# Shaping a nanobody against an ArsR family regulator

The target was a bacterial transcriptional regulator of the ArsR family. Its site spanned helices, loops and nearby strands, mixing hydrophobic side chains with lysines and acidic residues.

Target sequence: MLKDYEIERLSYLFKILGDPTRIKILSILDKKELCVNDIADKLNISVSAVSHQLNNLKVAKLVKSRRDGKNIYYTLDDDHVEKLFENALEHIRHG

Starting nanobody (VHH) sequence: QVQLVESGGGLVQAGGSLRLSCGASGTISNIQDMGWYRQASGKQRELVASIFDNGLEVYADSVKGRFTISRDNAKNTVYLQMNSLKPEDTAVYYCKADIARGPRTDSYWGQGTQVTVSS

A model of the two together, with the target as the first chain:
């Protein structure tokens, strides 16, 4: 039986995932660690837009960060996030 | 030790087409993405198009609909099909590859190939 807080958390998670830019960011972080500037350059979007999206993803626990000197590096939060993305992708390609 | 070699540049009239190729050679494992950047005289180098190991393609707004990037992973080669060329596309085009070296990524650049579009 799903609890109410689990329904709310799951709904929020899918809402956050329902954005093309956030999907692109997650896709290039798959098995990779990148700073904001790298993500911005690779996706050809502004640093401020990337920073904003990473904050949304971090609040949703889809990415995590670590500080290394002046730079903050991001990865997918855990293996479950990686599997979620891969399963969703497989689903849309299959059917 | 990775070397990138561009080819396919040249002189073409406006409205014409060119296809750039970039082959990667050397100790190659785990190319994350490959792409094309260009630098016009007196301007900063800018992204033209890139393609990731997962198939994601990224294009500059100025080339969308006209340029198409593709990748042959077996040959470690990236191609840029440039259609409907404009004088504004005149630049030196550089190939770039980002390669995973364990927890870090190393970037490699080609020497560049000149594309000149005359009116």
């Amino acid at each position: 039986m799903l609890k109410d807080y689990e329904i709310e958390r799951l709904s929020y998670l899918f809402k956050i995932l329902g954005d093309p830019t956030r999907i692109k960011i997650l896709s290039i972080l798959d098995k990779k660690e990148l700073c904001v500037n790298d993500i911005a350059d690779k996706l050809n979007i502004s640093v401020s837009a990337v920073s904003h999206q990473l904050n949304n993803l971090k609040v949703a626990k889809l990415v995590k960060s670590r500080r290394d000197g002046k730079n903050i590096y991001y990865t997918l939060d855990d293996d479950h996030v990686e599997k979620l993305f891969e399963n969703a992708l497989e689903h849309i390609r299959h059917g | 030790q990775v070397q990138l070699v561009e080819s396919g540049g040249g002189l073409v009239q406006a409205g014409g087409s060119l296809r750039l190729s970039c082959g990667a050679s050397g100790t190659i494992s785990n190319i994350q993405d490959m792409g094309w950047y260009r630098q016009a005289s007196g301007k900063q180098r800018e992204l033209v198009a890139s393609i990731f190991d997962n198939g994601l393609e990224v294009y500059a707004d100025s080339v969308k609909g006209r340029f198409t990037i593709s990748r042959d992973n077996a040959k470690n080669t990236v191609y840029l099909q440039m259609n409907s060329l404009k004088p504004e596309d005149t630049a030196v085009y550089y190939c770039k590859a980002d390669i995973a070296r364990g927890p870090r990524t190393d970037s490699y650049w080609g020497q560049g190939t000149q594309v000149t579009v005359s009116s």

Numbering runs sequentially along each chain, not by an antibody scheme. All structures and binding effects were computed, not measured.

In the starting model, the binder's CDR2 laid Phe52 against target Ile28 and Lys42, Leu56 against Lys24, and Val58 against Leu43. Binder Asp33 and Asp98 formed salt bridges with target Lys42, and binder Asp53 with target Lys32. Each variant mutated the baseline, meaning the best binder design up to that point.

## Variant 1

My read on tyrosine 59 to valine with aspartate 98 to tyrosine was a predicted loss in affinity. Tyr59 in CDR2 had only grazed target Asn44, whereas Asp98 in CDR3 had paired with target Lys42. The variant could not be placed reliably. Losing the salt bridge was a plausible cause, although the mutations were not separated.

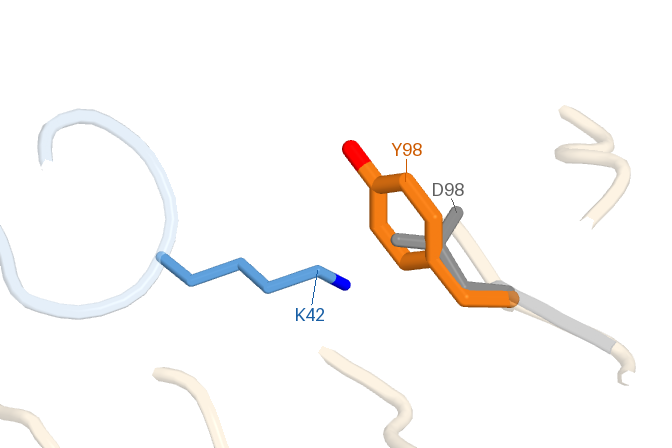
Aspartate 98 to tyrosine near target Lys42, overlaid on the earlier pose, with the old side chain gray, the new orange and the target blue. In every panel, a dashed line is a polar contact in that particular model; the text follows the consensus of the predictions, so the two can differ.

## Variant 2

All told, the variant with phenylalanine 52 to tyrosine and tyrosine 59 to glutamate was predicted to bind more weakly. No dependable pose emerged. A hydroxyl may have been unwelcome where Phe52 met target Ile28 and Lys42, but the new charge at binder position 59 could also have contributed.

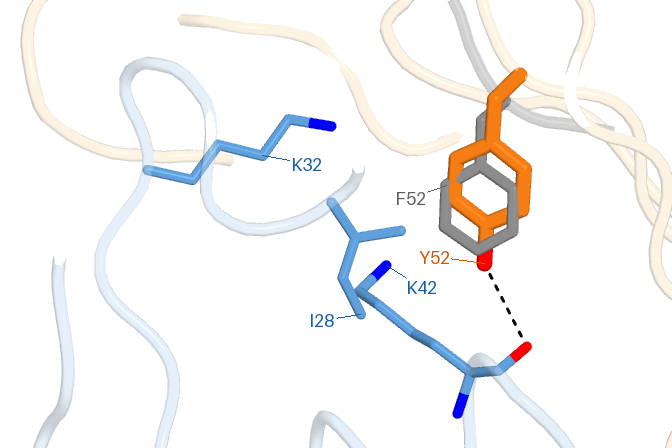
Phenylalanine 52 to tyrosine, with target Ile28, Lys32 and Lys42.

## Variant 3

For aspartate 53 to glutamate and aspartate 98 to glutamate, the prediction was weaker binding than the baseline. The aspartates had paired with target Lys32 and Lys42, respectively. Glutamate keeps the charge but adds a methylene, so geometry probably mattered at one or both positions, though the new contacts were uncertain.

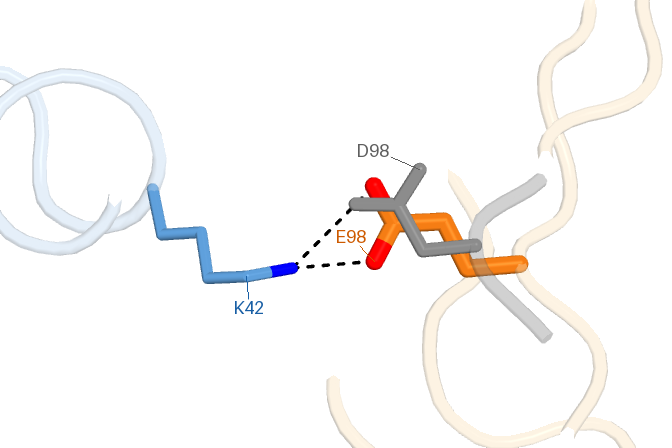
Aspartate 98 to glutamate, with target Lys42.

## Variant 4

I read phenylalanine 52 to leucine as a loss in predicted affinity. This mutation stood alone, and it left the binder without a convincing pose. Leucine is hydrophobic but smaller and branched, which suggested that target Ile28 and the long side chain of Lys42 were better covered by a flat ring.

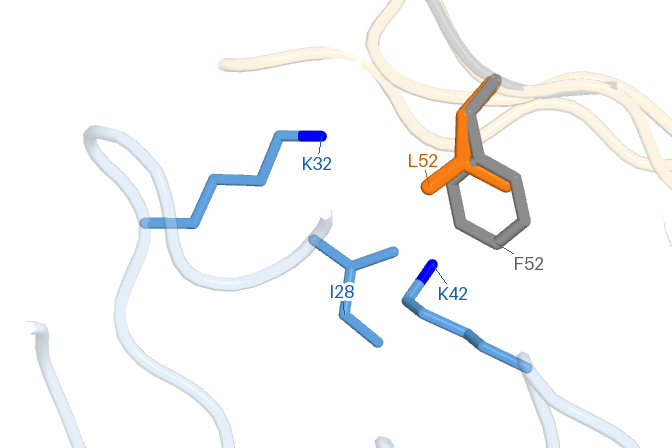
Phenylalanine 52 to leucine, overlaid on the earlier pose, with target Ile28, Lys32 and Lys42.

## Variant 5

Overall, the isoleucine 99 to threonine variant was predicted to bind more strongly. Neither side chain at this CDR3 position touched the target consistently. Elsewhere, binder Gln32 gained a hydrogen bond to the backbone of target Ile28, and binder Ala100 settled against target Lys32. The smaller, more polar residue may have acted indirectly by adjusting the loop. This variant became the baseline.

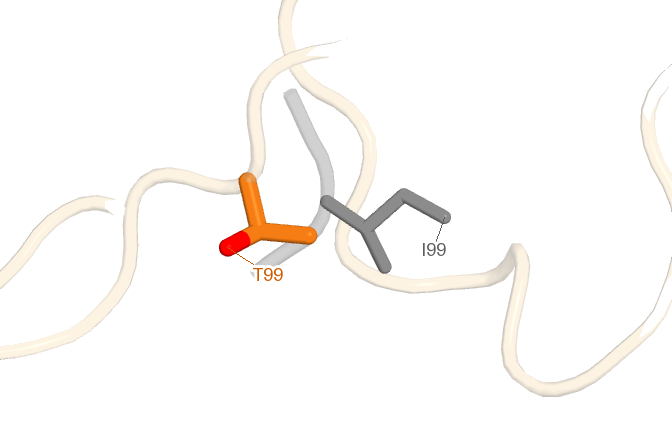
Isoleucine 99 to threonine, with no target residue close enough to draw.

## Variant 6

With alanine 100 to arginine, glycine 102 to lysine and proline 103 to leucine, modelled binding weakened. Ala100 had rested on target Lys32 and Pro103 on target Tyr73, while Gly102 had brushed target Glu33. The new arrangement was unresolved. Two added positive charges near target Lys32 might have been unfavorable, but no single mutation could be blamed.

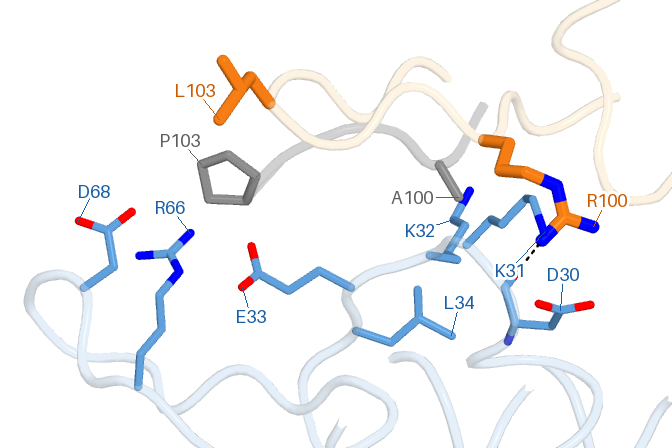
Alanine 100 to arginine and proline 103 to leucine, with target residues including Lys32, Glu33 and Arg66.

## Variant 7

My reading of aspartate 33 to asparagine, phenylalanine 52 to tryptophan and aspartate 53 to glutamine was an expected drop in affinity. The amides removed charges that had paired with target Lys42 and Lys32, and tryptophan enlarged the ring that had met target Ile28. Without a trustworthy pose, lost attraction and crowding both remained possible.

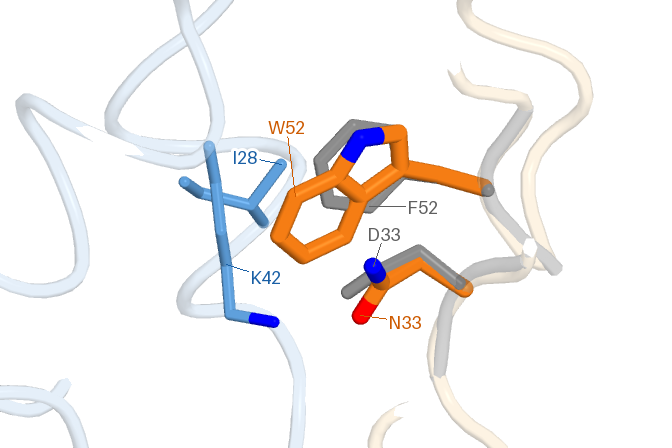
Phenylalanine 52 to tryptophan and aspartate 33 to asparagine, overlaid on the earlier pose, with target Ile28 and Lys42.

## Variant 8

Taken together, aspartate 33 to tyrosine and leucine 56 to phenylalanine gave much weaker predicted binding. Asp33 in CDR1 had paired with target Lys42, and Leu56 had lain against target Lys24. Either larger side chain may have fitted poorly, but the model offered no reliable placement to show which.

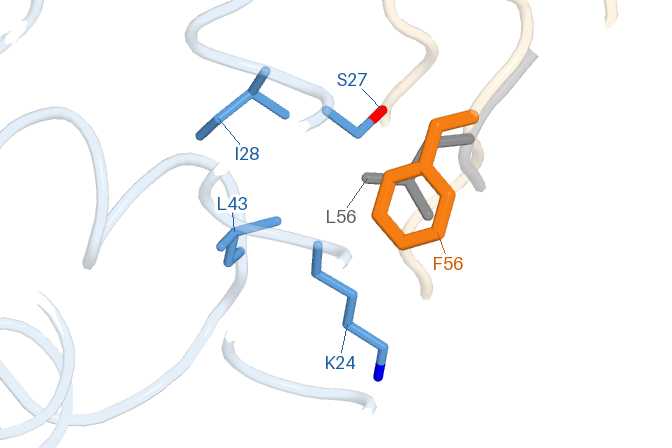
Leucine 56 to phenylalanine, with target Lys24, Ser27, Ile28 and Leu43.

## Variant 9

My read on glutamine 32 to tryptophan with proline 103 to arginine was a predicted gain in affinity. Binder Gln32 had touched target Lys32 and hydrogen-bonded to Lys42 and the Ile28 backbone. Trp32 instead lay against all three and target Leu34, as suits a broad ring among hydrocarbon side chains.

Arg103 exchanged proline's contact with target Tyr73 for packing and a salt bridge with target Glu33, although it approached the target's positive Arg66. Binder Asp33 also gained packing against target Lys42. Either mutation could have driven the gain, and both entered the baseline.

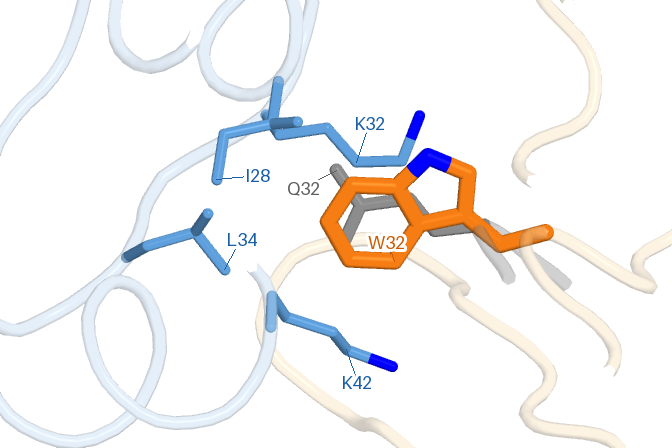
Glutamine 32 to tryptophan, with target Ile28, Lys32, Leu34 and Lys42.

## Variant 10

For phenylalanine 52 to isoleucine, asparagine 54 to alanine and aspartate 98 to serine, predicted binding fell far below the baseline. Asn54 had only skimmed target Ser27 in that baseline. Removing the ring beside target Ile28 and the salt bridge to target Lys42 therefore seemed likelier causes, though no credible pose was found.

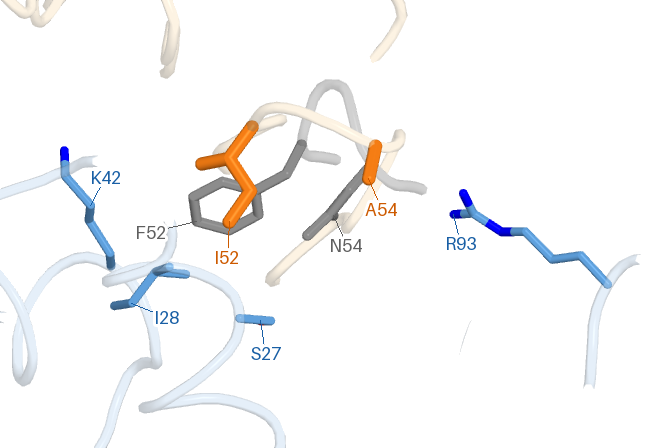
Phenylalanine 52 to isoleucine and asparagine 54 to alanine, with target Ser27, Ile28, Lys42 and Arg93.

## Variant 11

All told, the variant with leucine 56 to threonine and valine 58 to isoleucine was expected to bind far more weakly. The original pair had leaned on target Lys24 and Leu43, and the replacements could not be located with confidence. Threonine is shorter and more polar than leucine, and isoleucine bulkier than valine, so this part of CDR2 may have needed a close fit.

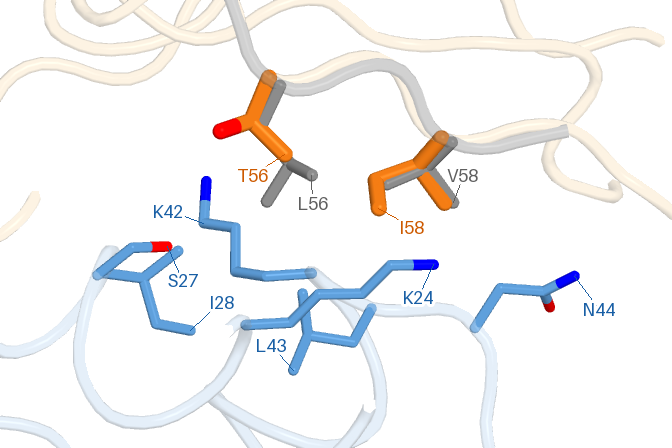
Valine 58 to isoleucine and leucine 56 to threonine, with target residues including Lys24, Ile28 and Leu43.

## Variant 12

For aspartate 33 to phenylalanine and glycine 102 to aspartate, the prediction was improved binding. Phe33 gave up the salt bridge to target Lys42 but still lay against it, while binder position 102 made no persistent contact before or after. The binder's framework Tyr37 gained packing and a hydrogen bond with target Asp41, and Phe52 reached target Leu43.

Meanwhile, binder Trp32 lost touch with target Ile28, and Arg103 lost both its salt bridge to target Glu33 and its proximity to Arg66. The gain may have reflected this wider resettling. Both mutations were carried forward, so an acid at binder position 33 was dispensable here.

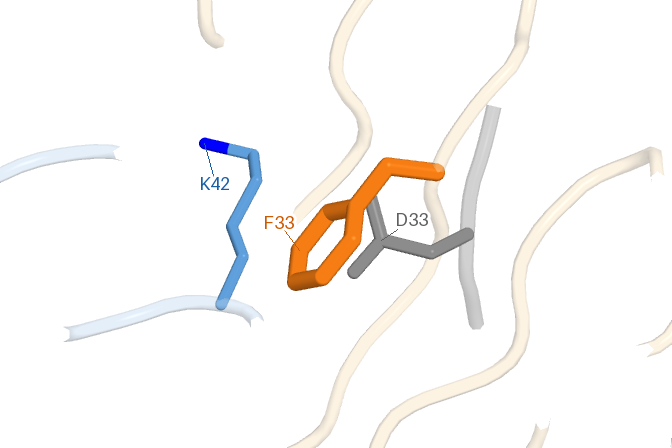
Aspartate 33 to phenylalanine, with target Lys42.

## Variant 13

I read phenylalanine 52 to glutamate, aspartate 98 to glycine and arginine 104 to glutamine as a large loss in predicted affinity. The binder adopted a different pose. Where Phe52 had covered target Ile28, Lys42 and Leu43, Glu52 paired with target Arg22 and hydrogen-bonded to target His52 and Asn56. Asp98 had held target Lys42 and Arg104 had sat near target Arg66, but neither replacement kept a stable contact. New polar bonds apparently did not compensate for the original interface.

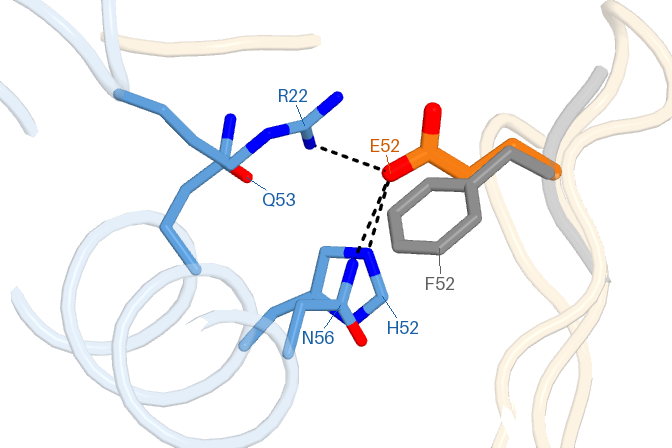
Phenylalanine 52 to glutamate, with the old binder overlaid on the new pose beside target Arg22, His52, Gln53 and Asn56.

## Variant 14

On balance, the serine 107 to aspartate variant was predicted to bind about as well as the baseline. This fitted the structure, in which neither CDR3 residue engaged the target steadily. The baseline stayed unchanged.

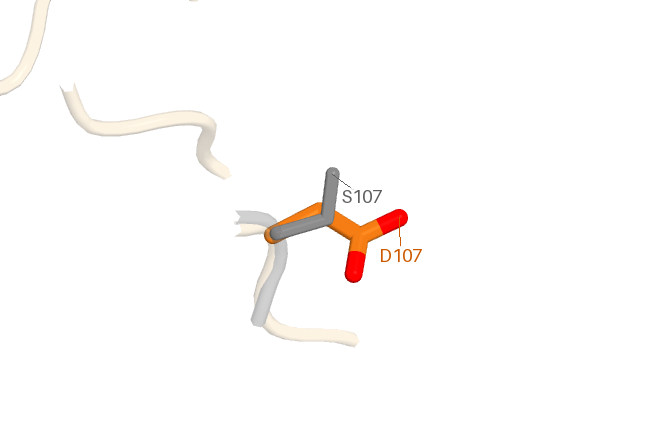
Serine 107 to aspartate, with no target residue close enough to draw.

## Variant 15

With aspartate 53 to histidine, alanine 100 to leucine and serine 107 to aspartate, computed binding improved. Asp53 no longer had a regular partner in the baseline, whereas His53 hydrogen-bonded to target Asp30. The longer Leu100 touched target Lys31 as well as Lys32. Asp107 now formed a salt bridge with target Lys42, though close to the target's negative Asp41.

Elsewhere, binder Asp98 added a salt bridge to target Lys32 and binder Trp32 regained target Ile28, while binder Arg103 and Thr105 stopped packing against Lys32. Since Asp107 alone had changed little, the gain probably required at least one of the other mutations. All three joined the baseline.

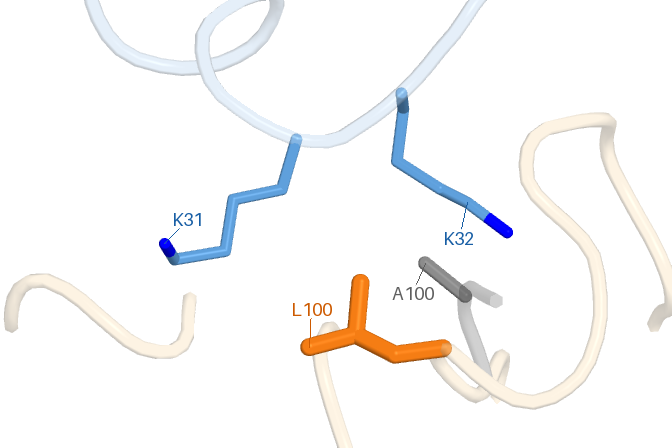
Alanine 100 to leucine, with target Lys31 and Lys32.

## Variant 16

My read on phenylalanine 52 to lysine with aspartate 107 to arginine was a steep fall in predicted affinity. One mutation replaced the ring on target Ile28, Lys42 and Leu43 with a charged chain, and the other reversed a charge paired with Lys42. Lost packing and repulsion were reasonable inferences, although the pose was undetermined.

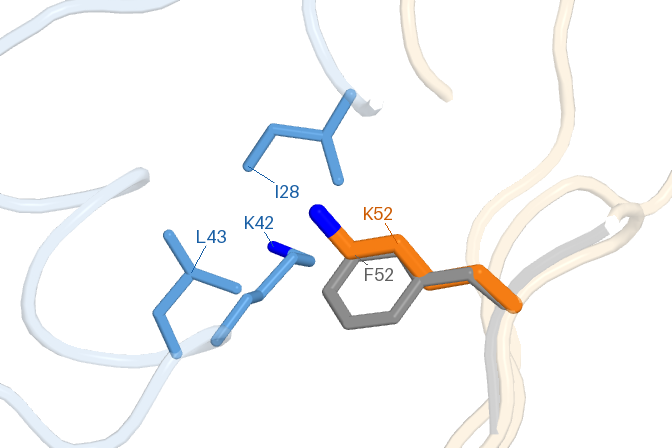
Phenylalanine 52 to lysine, overlaid on the earlier pose, with target Ile28, Lys42 and Leu43.

## Variant 17

Altogether, the variant with aspartate 98 to tyrosine, leucine 100 to tyrosine and aspartate 102 to lysine was predicted to bind much more weakly. Tyr98 still touched target Lys42 but lost the salt bridges to it and Lys32. Tyr100 kept target Lys32 and traded Lys31 for packing and a backbone hydrogen bond with target Glu33.

Lys102 lacked the hydrogen bond that the Asp102 backbone had made to target Lys32, and binder His53, Thr99 and Arg103 also lost hydrogen bonds. A less acidic CDR3 probably suited the target's lysines poorly. The baseline was retained.

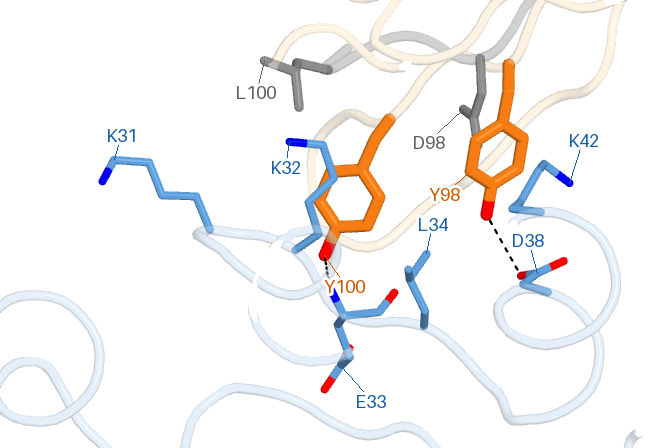
Leucine 100 to tyrosine and aspartate 98 to tyrosine, with target residues including Lys31, Lys32, Glu33 and Lys42.

## The final design and the target's preferences

Variant 15 was the best design, with a confidently modelled interface and far better predicted binding than the start. It carried the new residues Trp32, Phe33, His53, Thr99, Leu100, Asp102, Arg103 and Asp107.

Final sequence: QVQLVESGGGLVQAGGSLRLSCGASGTISNIWFMGWYRQASGKQRELVASIFHNGLEVYADSVKGRFTISRDNAKNTVYLQMNSLKPEDTAVYYCKADTLRDRRTDDYWGQGTQVTVSS

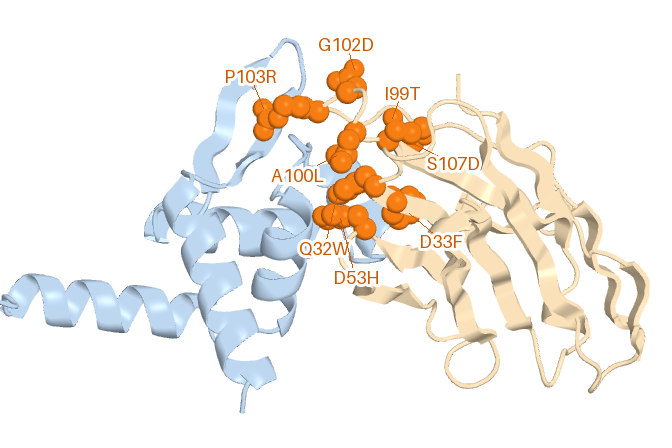
The final complex, with the target pale blue, the binder pale orange and side chains that differ from the start as orange spheres.

The predictions favored aromatic rings at binder positions 32, 33 and 52, together covering target Ile28, Leu34, Leu43, Lys32 and Lys42. Lysine offers both a hydrocarbon stem and a charged tip, and the favored design paired those rings with acids: binder Asp98 met both lysines, and Asp107 met Lys42.

Around this core, the favored binder had aliphatic side chains at 56, 58 and 100, and hydrogen bonds from Tyr37, His53 and Asn54 to target Asp41, Asp30 and Ser27. Its Arg104 paired with target Glu33 and Asp68. Threonine at binder position 99 gave the only predicted gain traced to a single mutation.

The predictions argued against replacing binder Phe52 or Asp98, resizing Leu56 and Val58, or placing positive charges at 100, 102 or 107. Every variant that did so was predicted to bind more weakly, although among these positions only Phe52 was shown to matter by a mutation made alone.